# Antibody edits against a SarA/Rot family regulator

The target is a SarA/Rot family transcriptional regulator from Mammaliicoccus sciuri.

Target sequence: MNINEILDYETRRINIEKHLLLTEDISYQELMILNIIKNYESDIVNMKNLRSEALSYGLDYQKSITSLFKKGYFLKRRCEKDERKVEIYKVDYQKINNKIKVLEQLVNEK

Starting antibody Fv, with VH and VL each numbered sequentially: VH: EVKLEESGGGLVQPGGSMKLSCAASGFSFYSSWRDWVRQSPEKGLEWVAEISSDSYSNAIHYAESVKGRFTVSRDDSKSSVYLQMNSLRAEDTGIYYCSGPTLKYWGQGTLVTVSA VL: QVVLTQSPGIMSASPGEKVTITCSASSSVEDIYWFQQKPGTSPKLWIYSTSQLASGVPARFRGSGSGTSYSLTISRMEAEDAATYYCQQNYSPPETFGGGTKLEIK

A model of the two together, with the target as the first chain:
Amino acid sequence: MNINEILDYETRRINIEKHLLLTEDISYQELMILNIIKNYESDIVNMKNLRSEALSYGLDYQKSITSLFKKGYFLKRRCEKDERKVEIYKVDYQKINNKIKVLEQLVNEK
Amino acid sequence: EVKLEESGGGLVQPGGSMKLSCAASGFSFYSSWRDWVRQSPEKGLEWVAEISSDSYSNAIHYAESVKGRFTVSRDDSKSSVYLQMNSLRAEDTGIYYCSGPTLKYWGQGTLVTVSA
Amino acid sequence: QVVLTQSPGIMSASPGEKVTITCSASSSVEDIYWFQQKPGTSPKLWIYSTSQLASGVPARFRGSGSGTSYSLTISRMEAEDAATYYCQQNYSPPETFGGGTKLEIK
């Protein structure tokens, strides 16, 4: 991939990101975190595992997870068996999938 | 559009049993979290039970007041959750709501009356 | 388990008055959720995550608070705001509700 192909990719990514923020009120980083949550295929997600996976992708997860929580994508609670640990639960998969679908539509537009 | 509809309520004697159903429609993914919440004039709103799509036992929780007497279950092929209520008491009387996810969607409720 | 104490239990307000309903938790919670219920209907999620208005909720409503002290405020009471309001926490299992505040229009 040459530098012009990299610039073309970045231009498409920036345009998609602007559209998501403007019309869907979601950042690209937030959407990537939602995809990670979705791929656990579980209504309960260990926060430490989510943090570790987000860091492995180089995502700035702290603000994004807080923002997603405030937007109602999931709840968080103390673990019943170890109150020092926090888990994500009551994940709204309908809401997540709707946002992922919008991204996929934008990527596939030609 | 998401819809939740409870059914199975009615009159029952103390010590009796009753099974409530909650049918869901409009979910693209049927494996969403569900709660049972009841309401009475004396106690107001009271969370009763929760069930996730996860089959682990720690994904099912009960209020202390119903633990050991009530059992929640789900049948995702029918988009339904159930509340089996045994050893019913007068204080279990109330309107039982099905809710989810995150208590955003509520059914209309079904009345359970436990009276001699 | 976390006990949520709402105050007042019942109150009346004239149109245009500022209304404040409080919810006090017996121990620190992360966030409080508010539900509105009118007679003969199911509760409606009104404010989630302490301060976020649910869809269709008028901008005159505001949620605030942290730790053990939370509130729902109506900047200018309208007749349609008469209802019972419940606070709820779900951070420290088990989930618990407040006893409710019945808000009446004068």

All structures and effects described here come from computation, and none has been measured by experiment.

## The loops around target Asp43 and Lys76 to Arg78

Problem 1. Is the VH Trp33Lys/VL Tyr91Glu variant predicted to lose affinity for the target?

Solution. Yes, predicted affinity falls sharply, and the starting design remains the running best. VH Trp33 rests against target Asp43, Ile44, Tyr89 and Lys90, while VL Tyr91 lies along target Lys76, Arg77 and Arg78. With both rings replaced, the complex cannot be modelled reliably. Complementary charges seem a poor substitute for aromatic packing, though this step cannot apportion the loss.

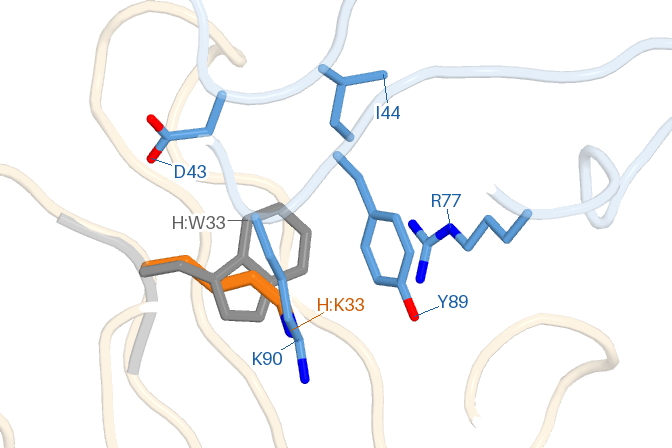
VH Trp33Lys laid onto the earlier pose near target Asp43, Ile44, Tyr89 and Lys90, with the old side chain gray, the new one orange and target residues blue. The close-ups each come from a single predicted structure, whose polar contacts are dashed; the description keeps to bonds found in a majority of the models.

Problem 2. How would VH Ser28Thr/VL Pro93Gln change the binder's modelled engagement with the target?

Solution. It strengthens modelled engagement, and both edits enter the running best. VL Pro93 only grazes target Arg77 and Arg78, whereas glutamine settles against Arg77 and Glu80 and hydrogen-bonds to the Arg78 backbone. VH Thr28 lacks serine's hydrogen bond to target Gln94, and VH Glu50 loses its salt bridge to target Lys90. Glutamine's polar reach may offset those losses, but neither edit is tested alone.

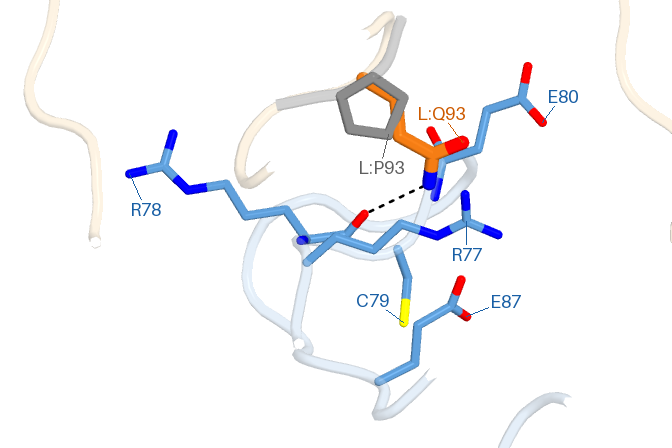
VL Pro93Gln beside target Arg77, Arg78 and Glu80.

Problem 3. Is predicted binding lost with VH Tyr56Ser?

Solution. No, it is predicted to be preserved, and the running best keeps tyrosine. VH Tyr56 touches target Glu41, while the short serine finds no lasting partner. Contacts appear elsewhere, including VH Phe29 against target Asn97, so the Glu41 contact seems dispensable.

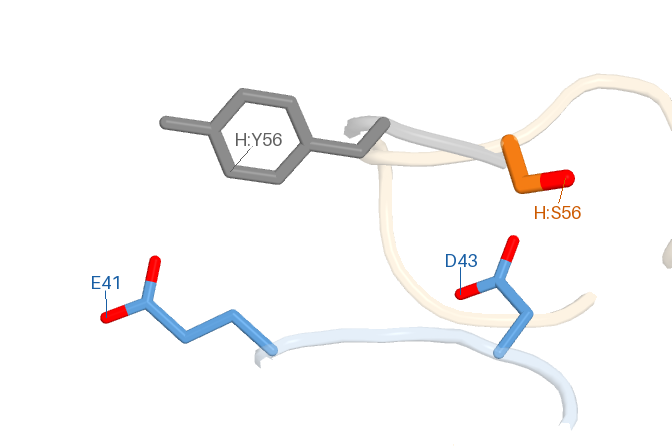
VH Tyr56Ser near target Glu41 and Asp43.

Problem 4. Does the VL Glu30Asp variant lose computed affinity?

Solution. No, computed affinity is about the same, and the edit is not carried forward. Either acid lies against target Lys76 and forms a salt bridge with it. The flexible lysine probably accommodates the shorter side chain.

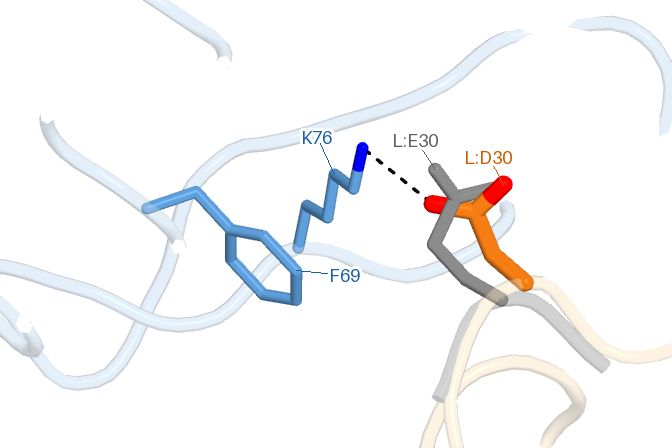
VL Glu30Asp with target Phe69 and Lys76.

Problem 5. How would VH Trp33Gly/VL Gln93Pro change predicted engagement?

Solution. It greatly weakens predicted engagement, so the running best stands. Glycine removes the ring that covers target Asp43, Ile44, Tyr89 and Lys90, and proline removes the amide that reaches the target Arg78 backbone. No dependable pose emerges. Since the starting design docks with VL Pro93, losing VH Trp33 is the likelier cause, though it is not isolated.

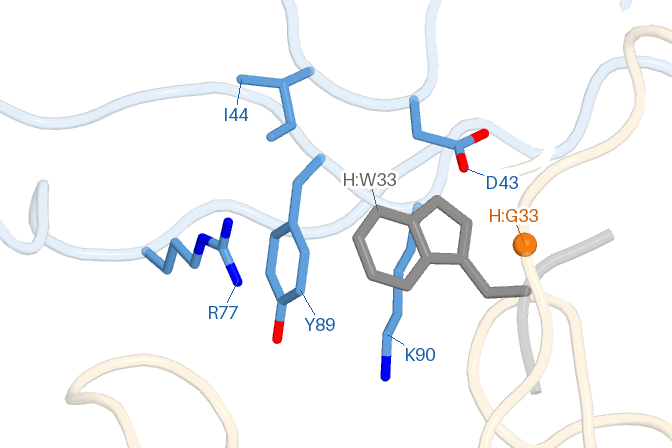
VH Trp33Gly among target Asp43, Ile44, Tyr89 and Lys90.

## CDR-H1 and the VL contact surface

Problem 6. Is modelled binding lost with VH Phe29Tyr?

Solution. No, modelled binding is gained, and the edit joins the running best. VH Phe29 has no persistent contact at this stage. Tyrosine nestles against target Tyr93 and Gln94, and its backbone hydrogen-bonds to Gln94. Neighbouring VH Thr28 also gains hydrogen bonds to that glutamine. The more polar ring may help by seating the whole loop differently.

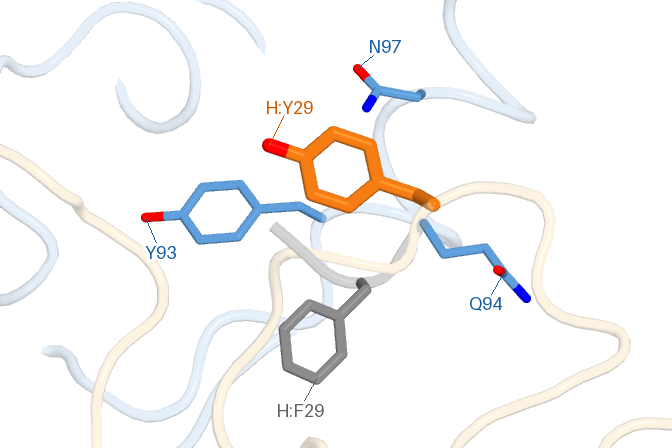
VH Phe29Tyr near target Tyr93, Gln94 and Asn97, with the old binder laid onto the new pose.

Problem 7. Is the VL Tyr91Lys variant expected to lose affinity?

Solution. Yes, a large loss is expected, and tyrosine stays. Lysine keeps the contact and backbone pairing with target Arg78 but gives up the ring's packing against Lys76 and Arg77. Across the interface, VH Tyr29 lets go of target Gln94. A ring probably suits the long stems of these basic side chains, whereas another positive charge risks repulsion.

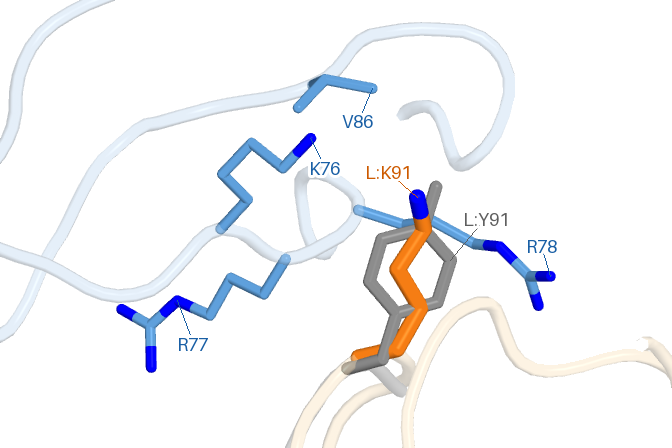
VL Tyr91Lys alongside target Lys76, Arg77 and Arg78.

Problem 8. How would VH Phe27Lys/VL Tyr48Asp change computed engagement?

Solution. It weakens computed engagement, and neither edit is kept. VH Phe27 leans on target Gln94, which lysine hardly reaches. The framework residue VL Tyr48 covers target Lys71 and Gly72, while aspartate makes no stable contact despite its complementary charge. VH Thr28 and Tyr29 also lose hydrogen bonds to target Gln94. Either missing ring could contribute.

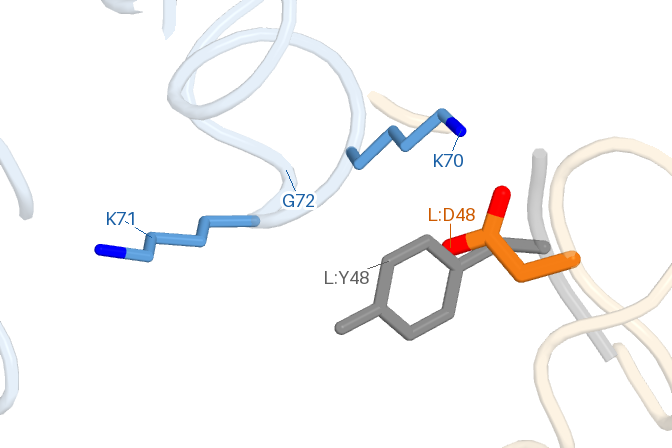
VL Tyr48Asp near target Lys70, Lys71 and Gly72.

Problem 9. Is predicted binding lost with VH Phe27His/VL Asn90Trp?

Solution. Yes, predicted binding declines steeply, leaving the running best unchanged. VH His27 loses touch with target Gln94, and VH Thr28 loses its hydrogen bonds there. At VL 90, a hydrogen bond from the backbone to target Tyr89 gives way to tryptophan packing against target Leu75 and Lys90. A disturbed CDR-H1, excess bulk in CDR-L3 or both may be responsible.

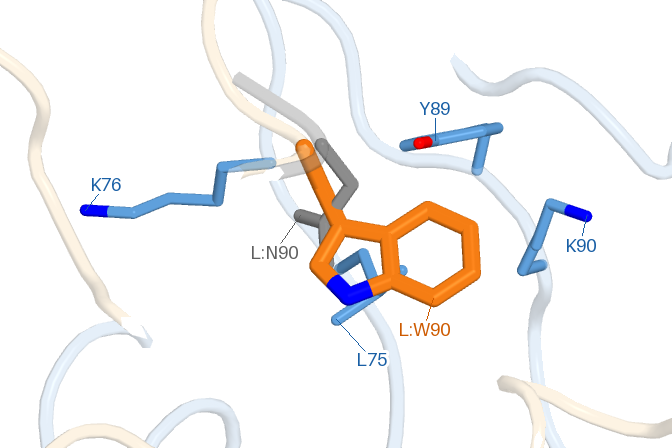
VL Asn90Trp among target Leu75, Tyr89 and Lys90.

## Around target Phe69 and the Leu75 strand

Problem 10. Does the VL Asp31Val/Asn90His variant lose modelled affinity?

Solution. No, it gains modelled affinity and becomes the running best. VL Val31 retains contact with target Phe69 but lacks aspartate's salt bridge to Lys70. VL His90 rests on target Leu75, while the backbone hydrogen bond to target Tyr89 disappears. VL Ser49 gains a hydrogen bond to the target Lys70 backbone. Compact packing on these hydrophobic residues may outweigh the lost polar contacts, but the gain belongs to the pair.

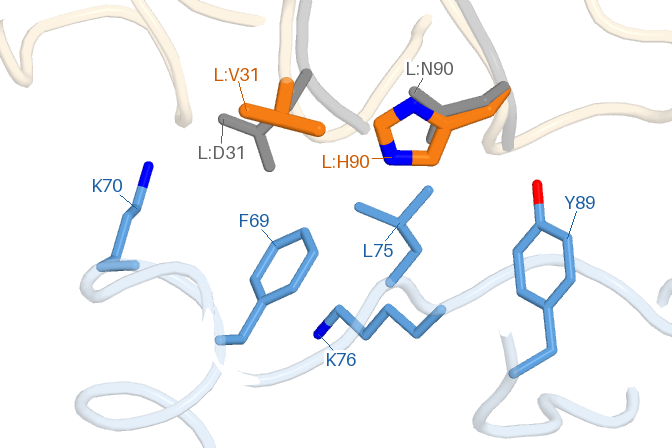
VL Asp31Val/Asn90His with target Phe69, Lys70, Leu75 and Tyr89.

Problem 11. How would VH Ser52His/VL Val31Phe change predicted engagement?

Solution. It weakens predicted engagement severely, and both edits are dropped. The small VH Ser52 touches and hydrogen-bonds to target Asp43, while VL Val31 meets target Phe69. With rings at both positions, the binder has no trustworthy placement. Crowding is plausible at either site, but there are no new contacts to confirm it.

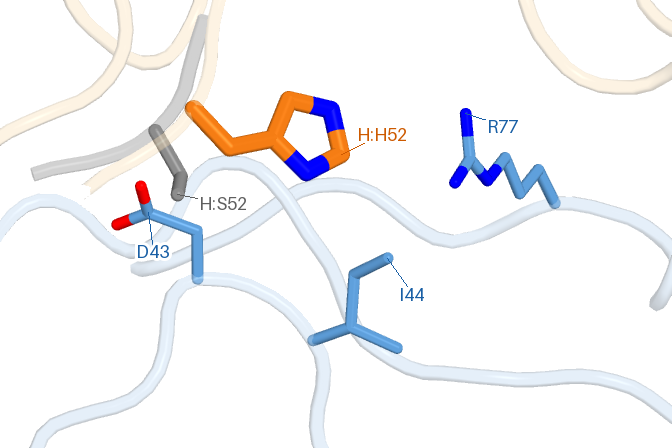
VH Ser52His near target Asp43, Ile44 and Arg77.

Problem 12. Is computed binding lost with VL His90Tyr?

Solution. Yes, computed binding drops markedly, so histidine remains. Both rings touch target Leu75, and that contact does not explain the difference. Farther away, the backbones of VH Thr28 and Tyr29 lose their hydrogen bonds to target Gln94. The larger ring may shift the whole binder, which would also fit the tryptophan variant in step 9.

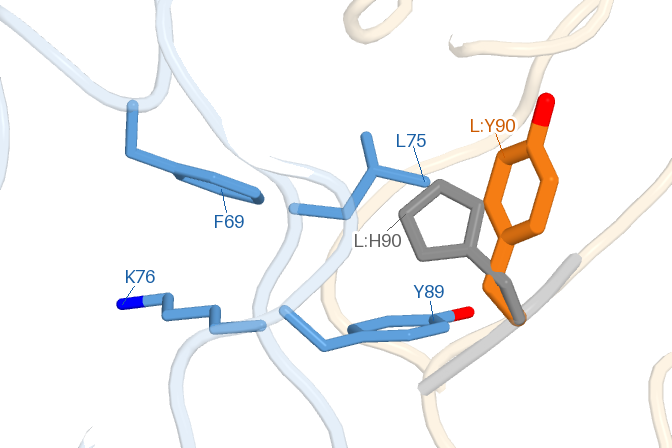
VL His90Tyr beside target Leu75, Lys76 and Tyr89.

Problem 13. Is the VL Tyr91Trp variant predicted to lose affinity?

Solution. No, predicted affinity is preserved, and the running best retains tyrosine. Tryptophan maintains the packing along target Lys76 to Arg78 and the backbone pairing with Arg78. It also reaches target Val86, without evident benefit. Alongside the lysine and glutamate variants, this suggests that a broad aromatic face is what matters here.

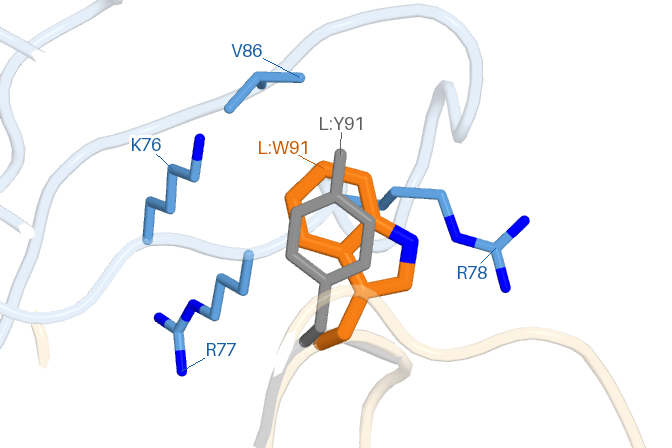
VL Tyr91Trp with target Lys76, Arg77, Arg78 and Val86.

## The VH loops at target Tyr93 and the VL loops at Phe69

Problem 14. How would VH Tyr29Asp/Tyr56Arg change modelled engagement?

Solution. It leaves modelled engagement about unchanged, and the pair is not adopted. Like tyrosine, VH Asp29 contacts target Tyr93 and Gln94, but it brings a negative charge near target Asp92. VH Tyr56 has no firm contact at this stage, whereas arginine forms a salt bridge with target Asp43 and hydrogen-bonds to target Tyr93 and the Lys38 and Tyr40 backbones. VH Ser53 loses a hydrogen bond to target Asp43. The gains and costs may cancel.

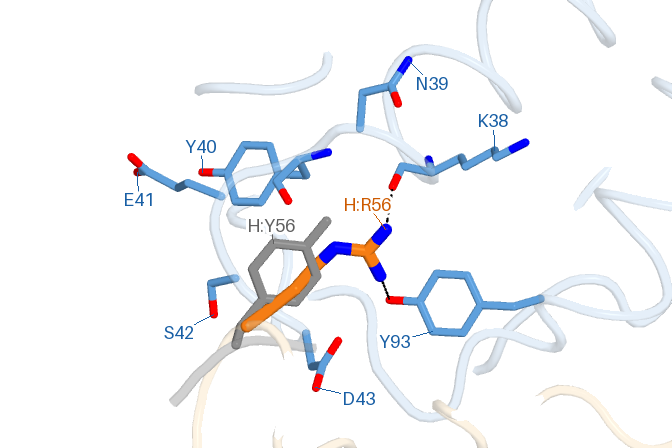
VH Tyr56Arg near target Lys38, Tyr40, Asp43 and Tyr93.

Problem 15. Is predicted binding lost with VL Val31Met?

Solution. Yes, predicted binding declines, and valine stays. Methionine keeps the contact with target Phe69 and adds Lys70, so the contacts alone do not explain the loss. A preference for a short side chain would fit both this result and the phenylalanine variant in step 11.

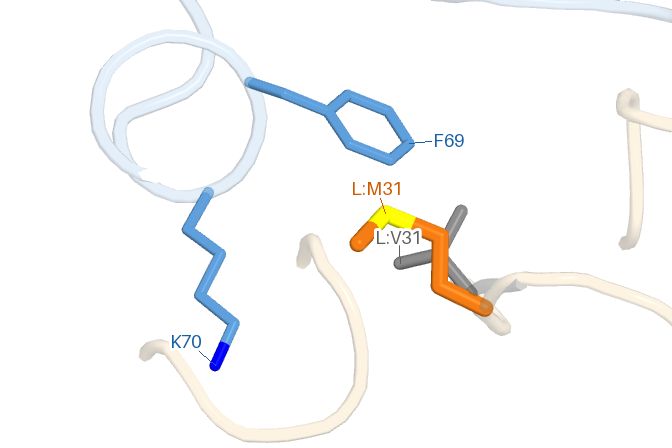
VL Val31Met beside target Phe69 and Lys70.

Problem 16. Does the VH Tyr29Arg/VL His90Asn variant lose computed affinity?

Solution. Yes, computed affinity falls, and the running best holds. VH Arg29 fails to keep tyrosine's contacts with target Tyr93 and Gln94, and VH Thr28 loses its hydrogen bonds there too. VL Asn90 recovers its backbone hydrogen bond to target Tyr89 but gives up Leu75. Lost packing at either site could account for the result.

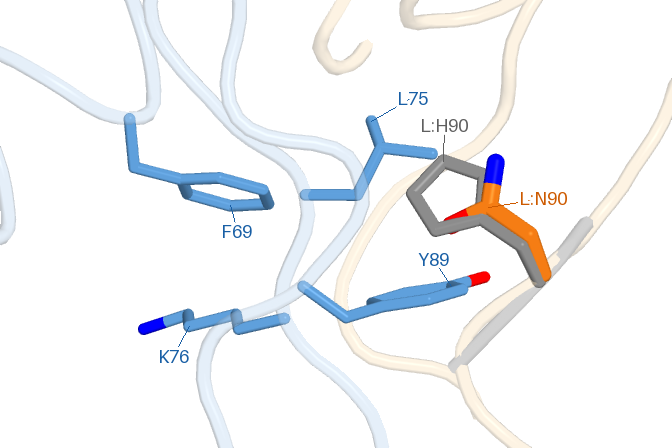
VL His90Asn with target Leu75, Lys76 and Tyr89.

## The whole interface

The overall best design comes from step 10 and carries VH Ser28Thr/Phe29Tyr and VL Asp31Val/Asn90His/Pro93Gln. It is predicted to bind far better than the starting design, and its interface is modelled with confidence.

Final sequence: VH: EVKLEESGGGLVQPGGSMKLSCAASGFTYYSSWRDWVRQSPEKGLEWVAEISSDSYSNAIHYAESVKGRFTVSRDDSKSSVYLQMNSLRAEDTGIYYCSGPTLKYWGQGTLVTVSA VL: QVVLTQSPGIMSASPGEKVTITCSASSSVEVIYWFQQKPGTSPKLWIYSTSQLASGVPARFRGSGSGTSYSLTISRMEAEDAATYYCQQHYSQPETFGGGTKLEIK

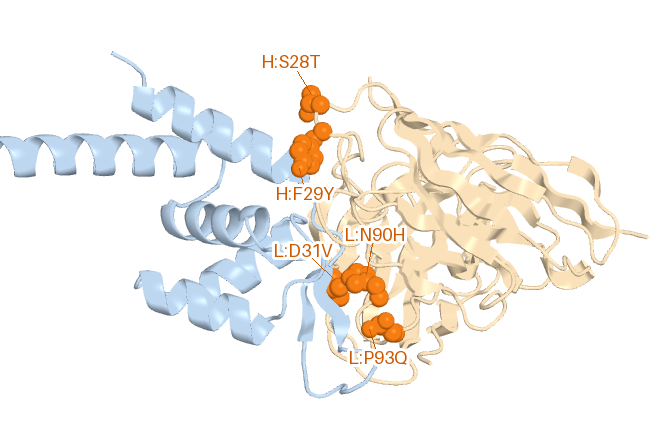
The final complex, with the target pale blue, the binder pale orange and the side chains that differ from the start as orange spheres.

The predictions favor aromatic side chains at the main packing sites: tryptophan at VH 33 against target Asp43, Ile44, Tyr89 and Lys90, and tyrosine or tryptophan at VL 91 along target Lys76 to Arg78. Tyrosine is preferred to phenylalanine at VH 29, where the loop meets target Tyr93 and Gln94. VH Phe27 and VL Tyr48 also seem worth keeping, although they, like VH Trp33, are edited only in pairs.

Around these rings, the predictions favor a modest size: valine at VL 31 on target Phe69, histidine at VL 90 on target Leu75, and probably serine at VH 52 beside target Asp43. The favored design also has VL Gln93 reaching the target Arg78 backbone. Its VH Asp35, VH Glu50 and VL Glu95 form salt bridges with target Lys90, though no step tests them. VH 56 appears tolerant, and VL 30 accepts either acid.

The predictions argue against trading the rings at VH 33 and VL 91 for charges, shrinking VH 33 to glycine, or adding bulk at VL 31 and VL 90. An extra local contact is no guarantee of better predicted binding, and several unfavorable variants loosen the hold of CDR-H1 on target Gln94, even through edits in the other chain.